# Mutating a minibinder against a DUF3168 domain-containing protein

How does a small protein grip a surface that is part exposed backbone, part grease and part charge? This site on a DUF3168 domain-containing protein from Chloroflexota pairs a strand edge with a helical face, and both mix hydrophobic side chains with acids and bases. Every structure and outcome here is computed from models of the interface, not measured.

Target sequence: MPPLRDALTRLAGLEVPGIAHNFAIDQLPAVLDRSQAPALLVLLPGLREREASLFREQGEAFSALTFSESPRQATVLVTHLLLVSPRGSAAGLRGNLPALVDGIDACLRALTADVTLGDALATPTQVRVEPGAFRYGGVDWQGCAFRHRWLLELQP

Starting 66-residue binder: SRRKLIIDINFHNPEAAYEMARETLLKFFNSPDGGGISPEEQEALVAKAAAKGVDKSVSVFDEDDN

Predicted starting complex, target first:
């Protein structure tokens, strides 16, 4: 299996306690229903149909691929987006904060068990953890973006 | 104004990386209303991670509501 496809599949296959759905990039719903939360979504930068605001701080460029003569390597940016609850829910931020913290903790813990995503990555992932509010499917959600920088080793 | 937390961390030492990230998250979310992690606390968290071989950075700043 190609390293990028294998890594994306492994990320969507992480078993994270307390997460109702972990959507692969080819299974992303157009609108996330409240019953599907807490949800994880695997996203690539530059998929503008999903919402430009999800990638504002990464720019709108697609994943950067760089090559060297030996070993040949590619750098890929992938976002694993945790959505816990809609903003403006009756519980508010304070009522939803334990679920958010528990969700972030569970995601990080699950990642520590497979930091190379089944050895699809050349090195353990580098991750930016960014709690906040994210617009998905026309709704603002309280959640966290786990912004991965992957190093993939390409066959000669 | 709303506080924003960003943690950059590598997982070369997965267990230590998890512990350092978790500690930062808990300090941020358990701070008083309108609080966060002071610059001194941020430096201490980064230094603690470095002592355990974890390459980590922490950013806390004010951000306007969107």
């Amino acid at each position: 299996m190609p390293p990028l496809r294998d890594a994306l599949t492994r990320l969507a296959g992480l078993e994270v306690p307390g997460i109702a759905h972990n959507f692969a990039i080819d299974q992303l719903p157009a609108v996330l229903d409240r019953s599907q939360a807490p949800a994880l979504l695997v996203l690539l930068p530059g998929l503008r149909e999903r919402e430009a605001s999800l990638f504002r701080e990464q720019g709108e460029a697609f994943s950067a691929l760089t090559f060297s003569e030996s070993p040949r390597q590619a750098t890929v940016l992938v976002t694993h987006l945790l959505l816990v609850s809609p903003r403006g829910s009756a519980a508010g931020l304070r009522g939803n904060l334990p679920a958010l913290v528990d969700g972030i903790d569970a995601c990080l813990r699950a990642l520590t068990a497979d930091v190379t995503l089944g050895d699809a990555l050349a090195t353990p992932t580098q991750v930016r953890v960014e709690p906040g509010a994210f617009r998905y499917g026309g709704v603002d959600w309280q959640g966290c973006a786990f912004r991965h920088r992957w190093l993939l080793e390409l066959q000669p | 104004s709303r506080r924003k937390l960003i943690i950059d961390i590598n997982f070369h030492n997965p267990e230590a990386a998890y512990e350092m990230a978790r500690e930062t998250l808990l300090k941020f979310f358990n701070s008083p209303d309108g609080g966060g992690i002071s610059p001194e606390e941020q430096e201490a968290l980064v230094a603690k991670a470095a002592a355990k071989g974890v390459d980590k950075s922490v950013s806390v700043f004010d951000e306007d509501d969107n």

The binder's first strand pairs with the target's backbone at Val127 and Val129, while its first helix lies along the target from Leu97 to Val115. Each mutant is made from, and compared with, the best sequence so far: the working design.

## Leu26Gly

Leu26, in the binder's first helix, only grazes target Val101. What does Leu26Gly do to affinity?

Result: Predicted affinity falls. Gly26 has no lasting target contact, and binder Lys4 loses its packing and salt bridge with target Glu130. Flexible glycine may loosen the helix.

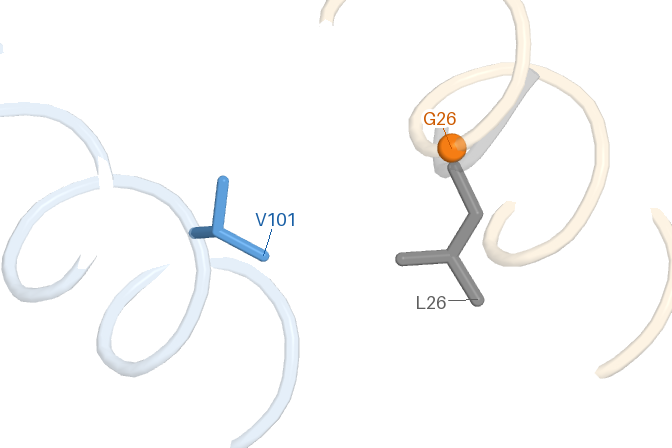
Leu26Gly beside target Val101, with the old side chain in gray, the new residue in orange and the target in blue. These views use one predicted model apiece and draw its polar contacts as dashes; the description keeps to bonds found in a majority of the models.

## Ile6Ala + Ile9Leu

On the binder's first strand, Ile6 rests against target Arg128, and Ile9 shares a backbone hydrogen bond with target Val127. Is Ile6Ala + Ile9Leu predicted to improve on the working design?

Result: No, it is a step backward. Both contacts survive and Leu9 reaches target Val129, but binder Phe11 loses its backbone hydrogen bond to target Thr125. The strand may sit differently, though neither mutation can be blamed alone.

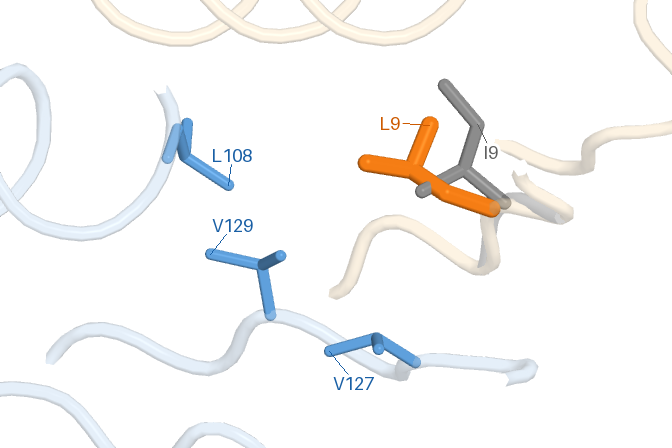
Ile9Leu with target Leu108, Val127 and Val129.

## Arg2Ile

Binder Arg2 sits in a loop near another positive charge, target Arg87. How does Arg2Ile affect the bound state?

Result: The modelled bound state is destabilised. Ile2 makes no stable target contact. Removing a repulsion might be expected to help, so the contacts leave this loss unexplained.

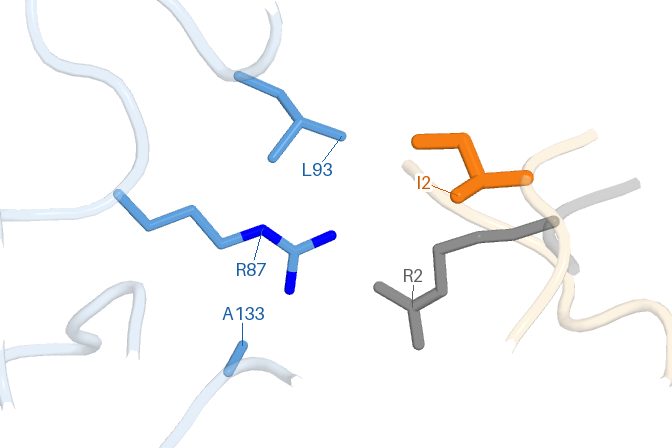
Arg2Ile with target Arg87, Leu93 and Ala133.

## Ser31Asp + Gly36Tyr

Ser31 and Gly36 are binder loop residues with no regular partner on the target. What happens to affinity with Ser31Asp + Gly36Tyr?

Result: Predicted affinity rises, and this mutant becomes the working design. Neither new residue engages the target. The pair may steady the binder's own loop, but their contributions cannot be separated.

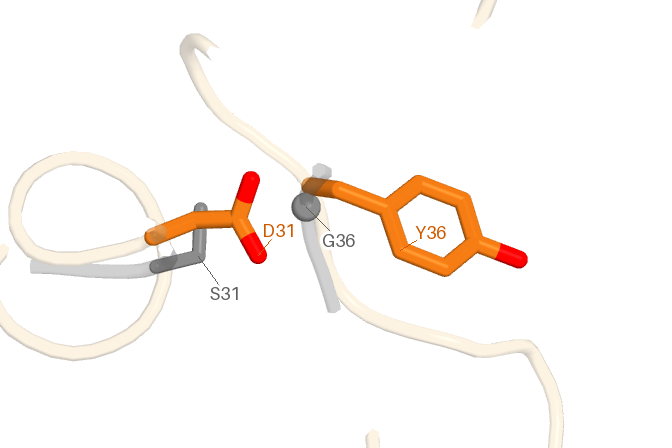
Ser31Asp + Gly36Tyr, with no target residue near enough to draw.

## Lys4Thr

Lys4, on the binder's first strand, lies against target Glu130 and forms a salt bridge with it. Should we expect Lys4Thr to be an improvement?

Result: No, it is predicted to be a large step backward. Thr4 merely brushes target Arg56 and Pro131. Short, neutral threonine probably lacks both the reach and the charge to hold Glu130.

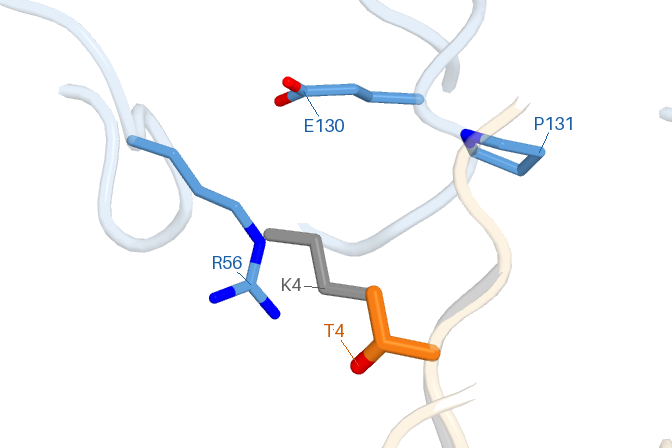
Lys4Thr with target Arg56, Glu130 and Pro131.

## Tyr18Trp

From the binder's first helix, Tyr18 nestles against target Asp105, Leu108, Arg109 and Thr112, hydrogen bonding to Asp105 and Arg109. What is the impact of Tyr18Trp on the bound state?

Result: It is strongly destabilised in the prediction. The binder cannot be placed reliably, so its new contacts are unknown. Tryptophan is bulkier and lacks tyrosine's hydroxyl, and either difference could spoil the fit.

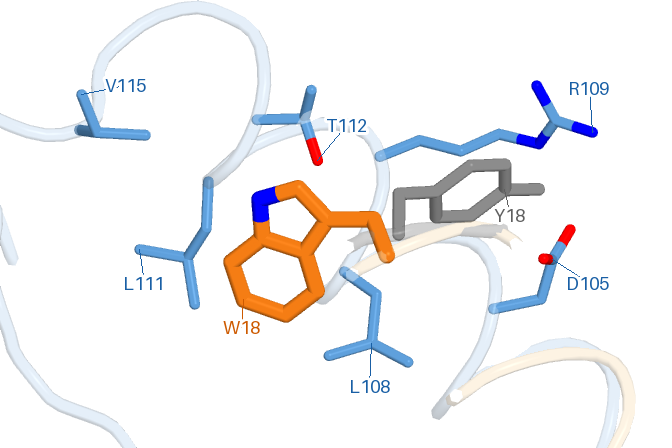
Tyr18Trp with target residues including Asp105, Leu108, Arg109 and Thr112.

## Ile7Leu + Glu63Phe

Binder Ile7 pairs its strand backbone with target Val129, while Glu63, in the binder's tail, skims target Arg56. Where does Ile7Leu + Glu63Phe take affinity?

Result: Computed affinity drops. Leu7 keeps the hydrogen bond and adds packing against Val129, while Phe63 has no settled contact. Leucine's weaker preference for strands could matter, as could losing an acid near Arg56; this mutant cannot distinguish them.

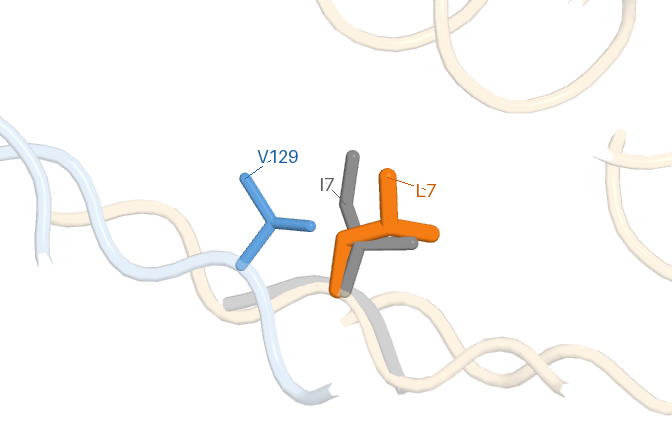
Ile7Leu beside target Val129.

## Asp8Gln + Ile9Glu

In the binder's first strand, Asp8 leans on target Arg128 and forms a salt bridge with it, and Ile9 bonds to the backbone of target Val127. Does Asp8Gln + Ile9Glu beat the working design?

Result: No, it is predicted to be far worse, with no trustworthy bound arrangement. Plausibly, removing Arg128's charge partner and putting a charge at a hydrophobic position together upset the strand pairing.

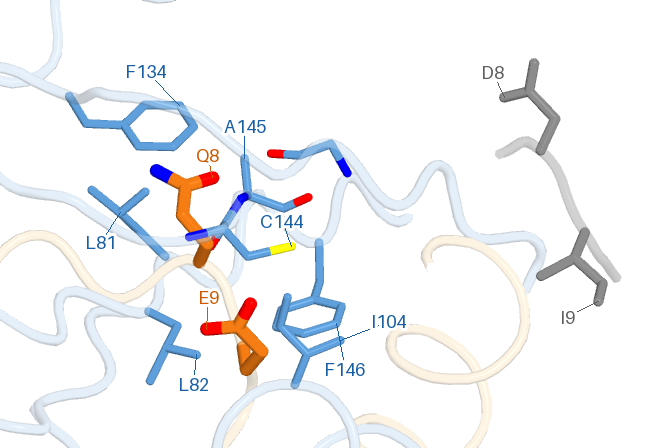
Asp8Gln + Ile9Glu laid onto the earlier design's pose, with target residues including Leu81, Ile104, Glu130 and Phe146.

## Lys56Met

Lys56 lies on the binder's second strand and has no persistent contact with the target. How does the bound state respond to Lys56Met?

Result: The modelled bound state is stabilised, and Lys56Met joins the working design. Met56 has no persistent contact either, so the benefit looks indirect. Uncharged methionine may pack better within the binder.

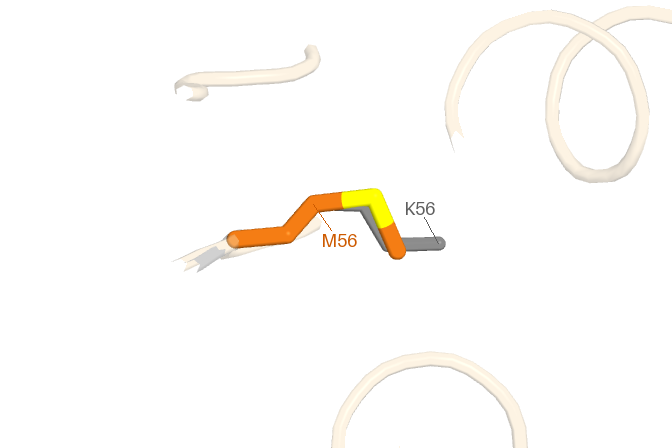
Lys56Met, with no target residue close enough to show.

## Ile6Glu

Binder Ile6 offers target Arg128 a purely hydrocarbon surface. What does the negative charge of Ile6Glu do to affinity?

Result: Nothing meaningful; predicted affinity holds steady, and Ile6 stays. Glu6 forms a salt bridge with Arg128 but also presses against the like-charged target Glu130, which loses its contact with binder Lys4. The gain and the costs seem to cancel.

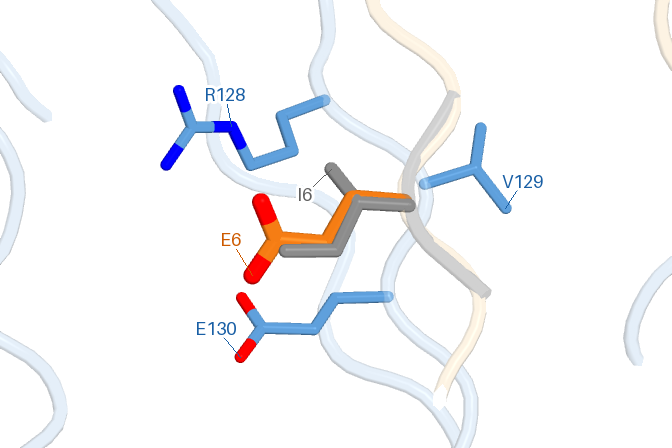
Ile6Glu with target Arg128, Val129 and Glu130.

## Tyr18Asn

In the current working design, Tyr18 hydrogen bonds to target Asp105 and packs against it, Leu108, Arg109 and Thr112. Is the smaller, still polar Tyr18Asn an improvement?

Result: No, the prediction is much worse. Asn18 touches only Leu108, and binder Arg22 now sits near the like charge of target Arg109. Asparagine appears too short to cover this patch or reach Asp105.

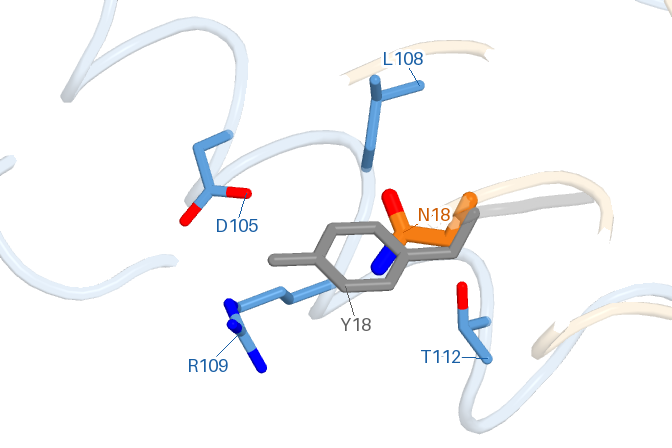
Tyr18Asn with target Asp105, Leu108, Arg109 and Thr112.

## Tyr18Ile

Binder Tyr18 gives the target helix both a ring to pack against and a hydrogen bond at Asp105. How does the purely hydrophobic Tyr18Ile change the bound state?

Result: The computed bound state is greatly destabilised. Ile18 still meets target Leu108, Arg109 and Thr112 but misses Asp105, and binder Phe29 trades target Val101 for Leu93. Hydrophobic packing alone seems a poor substitute for tyrosine's reach and polar tip.

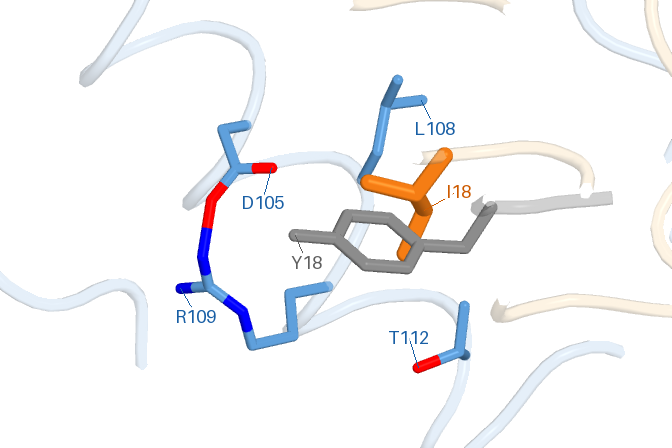
Tyr18Ile with target Asp105, Leu108, Arg109 and Thr112.

## Leu26Phe

Binder Leu26 sits at the very edge of contact with target Val101. What does enlarging it through Leu26Phe do to affinity?

Result: Predicted affinity hardly moves, so Leu26 remains. Phe26 now packs against Val101, and binder Glu15 gains a salt bridge with target Arg109, without net benefit. Given the loss with glycine, a sizeable, helix-compatible side chain may be all this position needs.

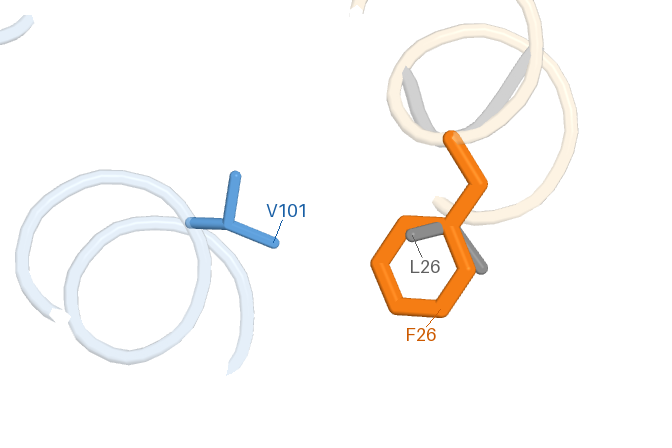
Leu26Phe beside target Val101.

## Tyr18Glu

Binder Tyr18 touches opposite charges on the target, Asp105 and Arg109. Does the acidic Tyr18Glu improve on the working design?

Result: No, it is a predicted step backward. Glu18 forms a salt bridge with Arg109 and a hydrogen bond to target Thr112, and still packs against Leu108. However, the hydrogen bond to Asp105 gives way to neighbouring negative charges, which probably outweighs those gains.

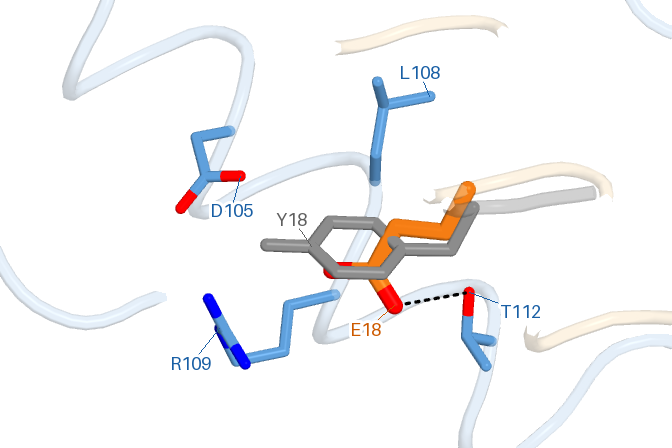
Tyr18Glu with target Asp105, Leu108, Arg109 and Thr112.

## Phe61Pro

Phe61, on the binder's second strand, has no consistent target partner. What does Phe61Pro mean for the bound state?

Result: The modelled bound state is essentially unaltered, and Phe61 is kept. Pro61 finds no partner either. Proline often disrupts strands, but this one may be near enough to the chain's end to be tolerated.

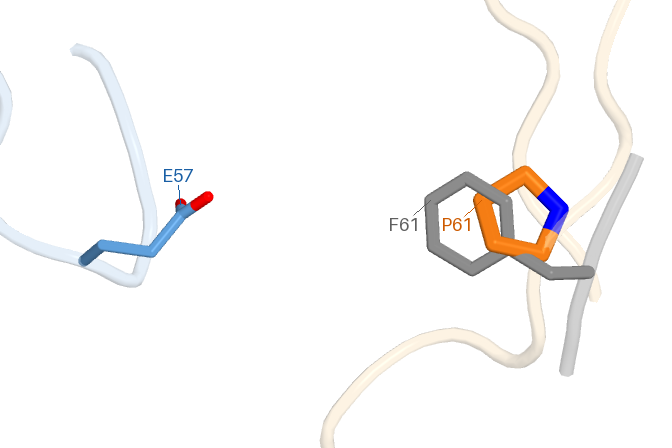
Phe61Pro with target Glu57.

## Asn66Tyr

Asn66 ends the binder's chain and does not settle against the target. Is Asn66Tyr expected to be an improvement?

Result: No, the two are predicted to be roughly equal, and Asn66 stays. Tyr66 gains no lasting contact, perhaps because a loose terminus cannot hold the ring in place.

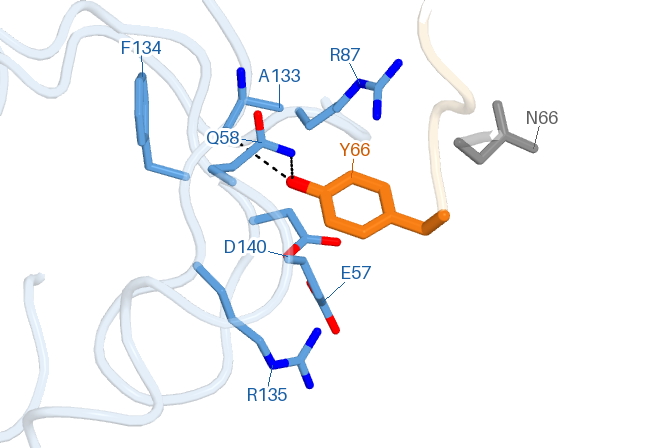
Asn66Tyr, the old binder laid onto the new pose, with target residues including Glu57, Arg87, Phe134 and Arg135.

## Tyr18Arg + Arg22Ile

A helical turn apart, binder Tyr18 and Arg22 both hold target Asp105, through a hydrogen bond and a salt bridge respectively. How does Tyr18Arg + Arg22Ile affect the bound state?

Result: It is destabilised in the prediction. Arg18 takes over the salt bridge and lies along target Leu108, Arg109 and Thr112, while Ile22 rests against Asp105. Repulsion between Arg18 and Arg109 may contribute, as may giving Asp105 a greasy neighbour, but neither mutation is tested alone.

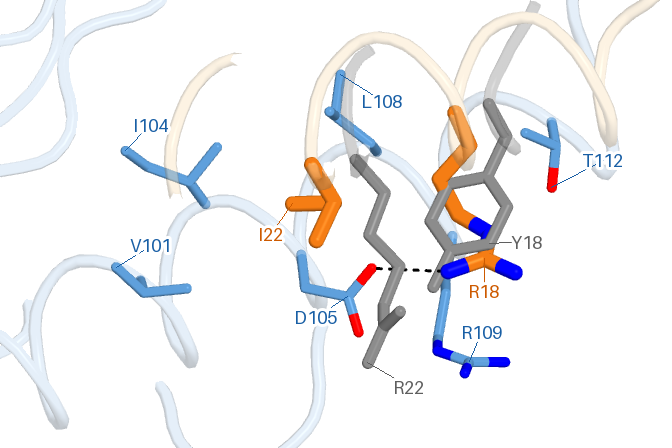
Tyr18Arg + Arg22Ile with target residues including Asp105, Leu108, Arg109 and Thr112.

## Arg2Asp + Ile6Val

Binder Arg2 lies near the positive target Arg87, and binder Ile6 leans on target Arg128. What does Arg2Asp + Ile6Val do to affinity?

Result: Predicted affinity stays about level, and the pair is not adopted. Asp2 forms no stable bridge to Arg87, while Val6 touches both Arg128 and target Glu130. Valine plausibly stands in for isoleucine, though the two mutations could also offset each other.

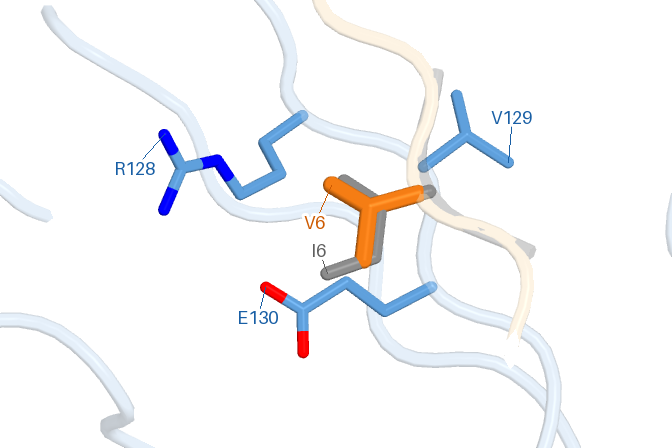
Ile6Val with target Arg128, Val129 and Glu130.

## Ser31Asp + Gly36Tyr + Lys56Met in the complex

The best design overall carries these three mutations: SRRKLIIDINFHNPEAAYEMARETLLKFFNDPDGGYISPEEQEALVAKAAAKGVDMSVSVFDEDDN

It is predicted to bind far better than the starting design, although none of the mutated residues is in steady contact with the target. In its confidently modelled interface, binder Lys4 adds a salt bridge to target Glu57, and binder Asn10 packs against target Gln126. Whether those shifts account for the gain is unclear.

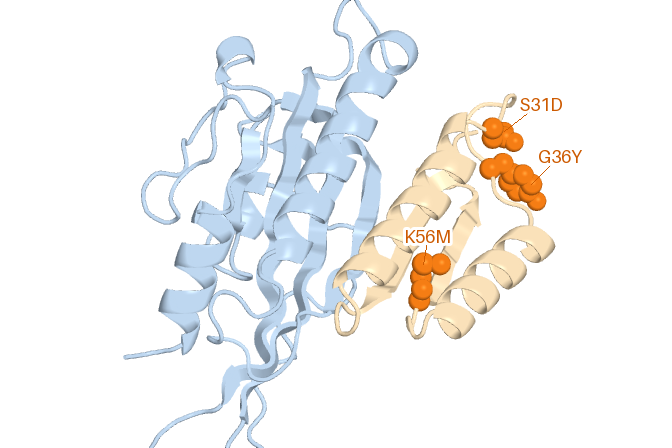
The whole final complex, with the target pale blue, the binder pale orange and the side chains of Ser31Asp + Gly36Tyr + Lys56Met as orange spheres.

## What this target wants from a binder

Along the strand edge, the predictions favor backbone hydrogen bonds from binder positions 7, 9 and 11 to target Val129, Val127 and Thr125. They favor a long, positive side chain at position 4 for target Glu130. Isoleucines at 7 and 9 and an acid at 8, facing target Arg128, also look worth keeping, though that evidence comes from double mutants. Position 6 is more forgiving.

On the helical face, they favor tyrosine at binder position 18, where its ring covers target Leu108 and its hydroxyl can join binder Arg22 in holding target Asp105. Every replacement tried, whether larger, smaller or charged, fares worse. Binder Phe11, Pro14, Leu25 and Phe29 cover the surrounding hydrophobic surface, although no mutant tests them.

The predictions argue against glycine at binder position 26, isoleucine at 2, and new charges that gain a partner only by landing beside a like charge. What they favor is preserving the interface chemistry while exploring the loops and strand that support it.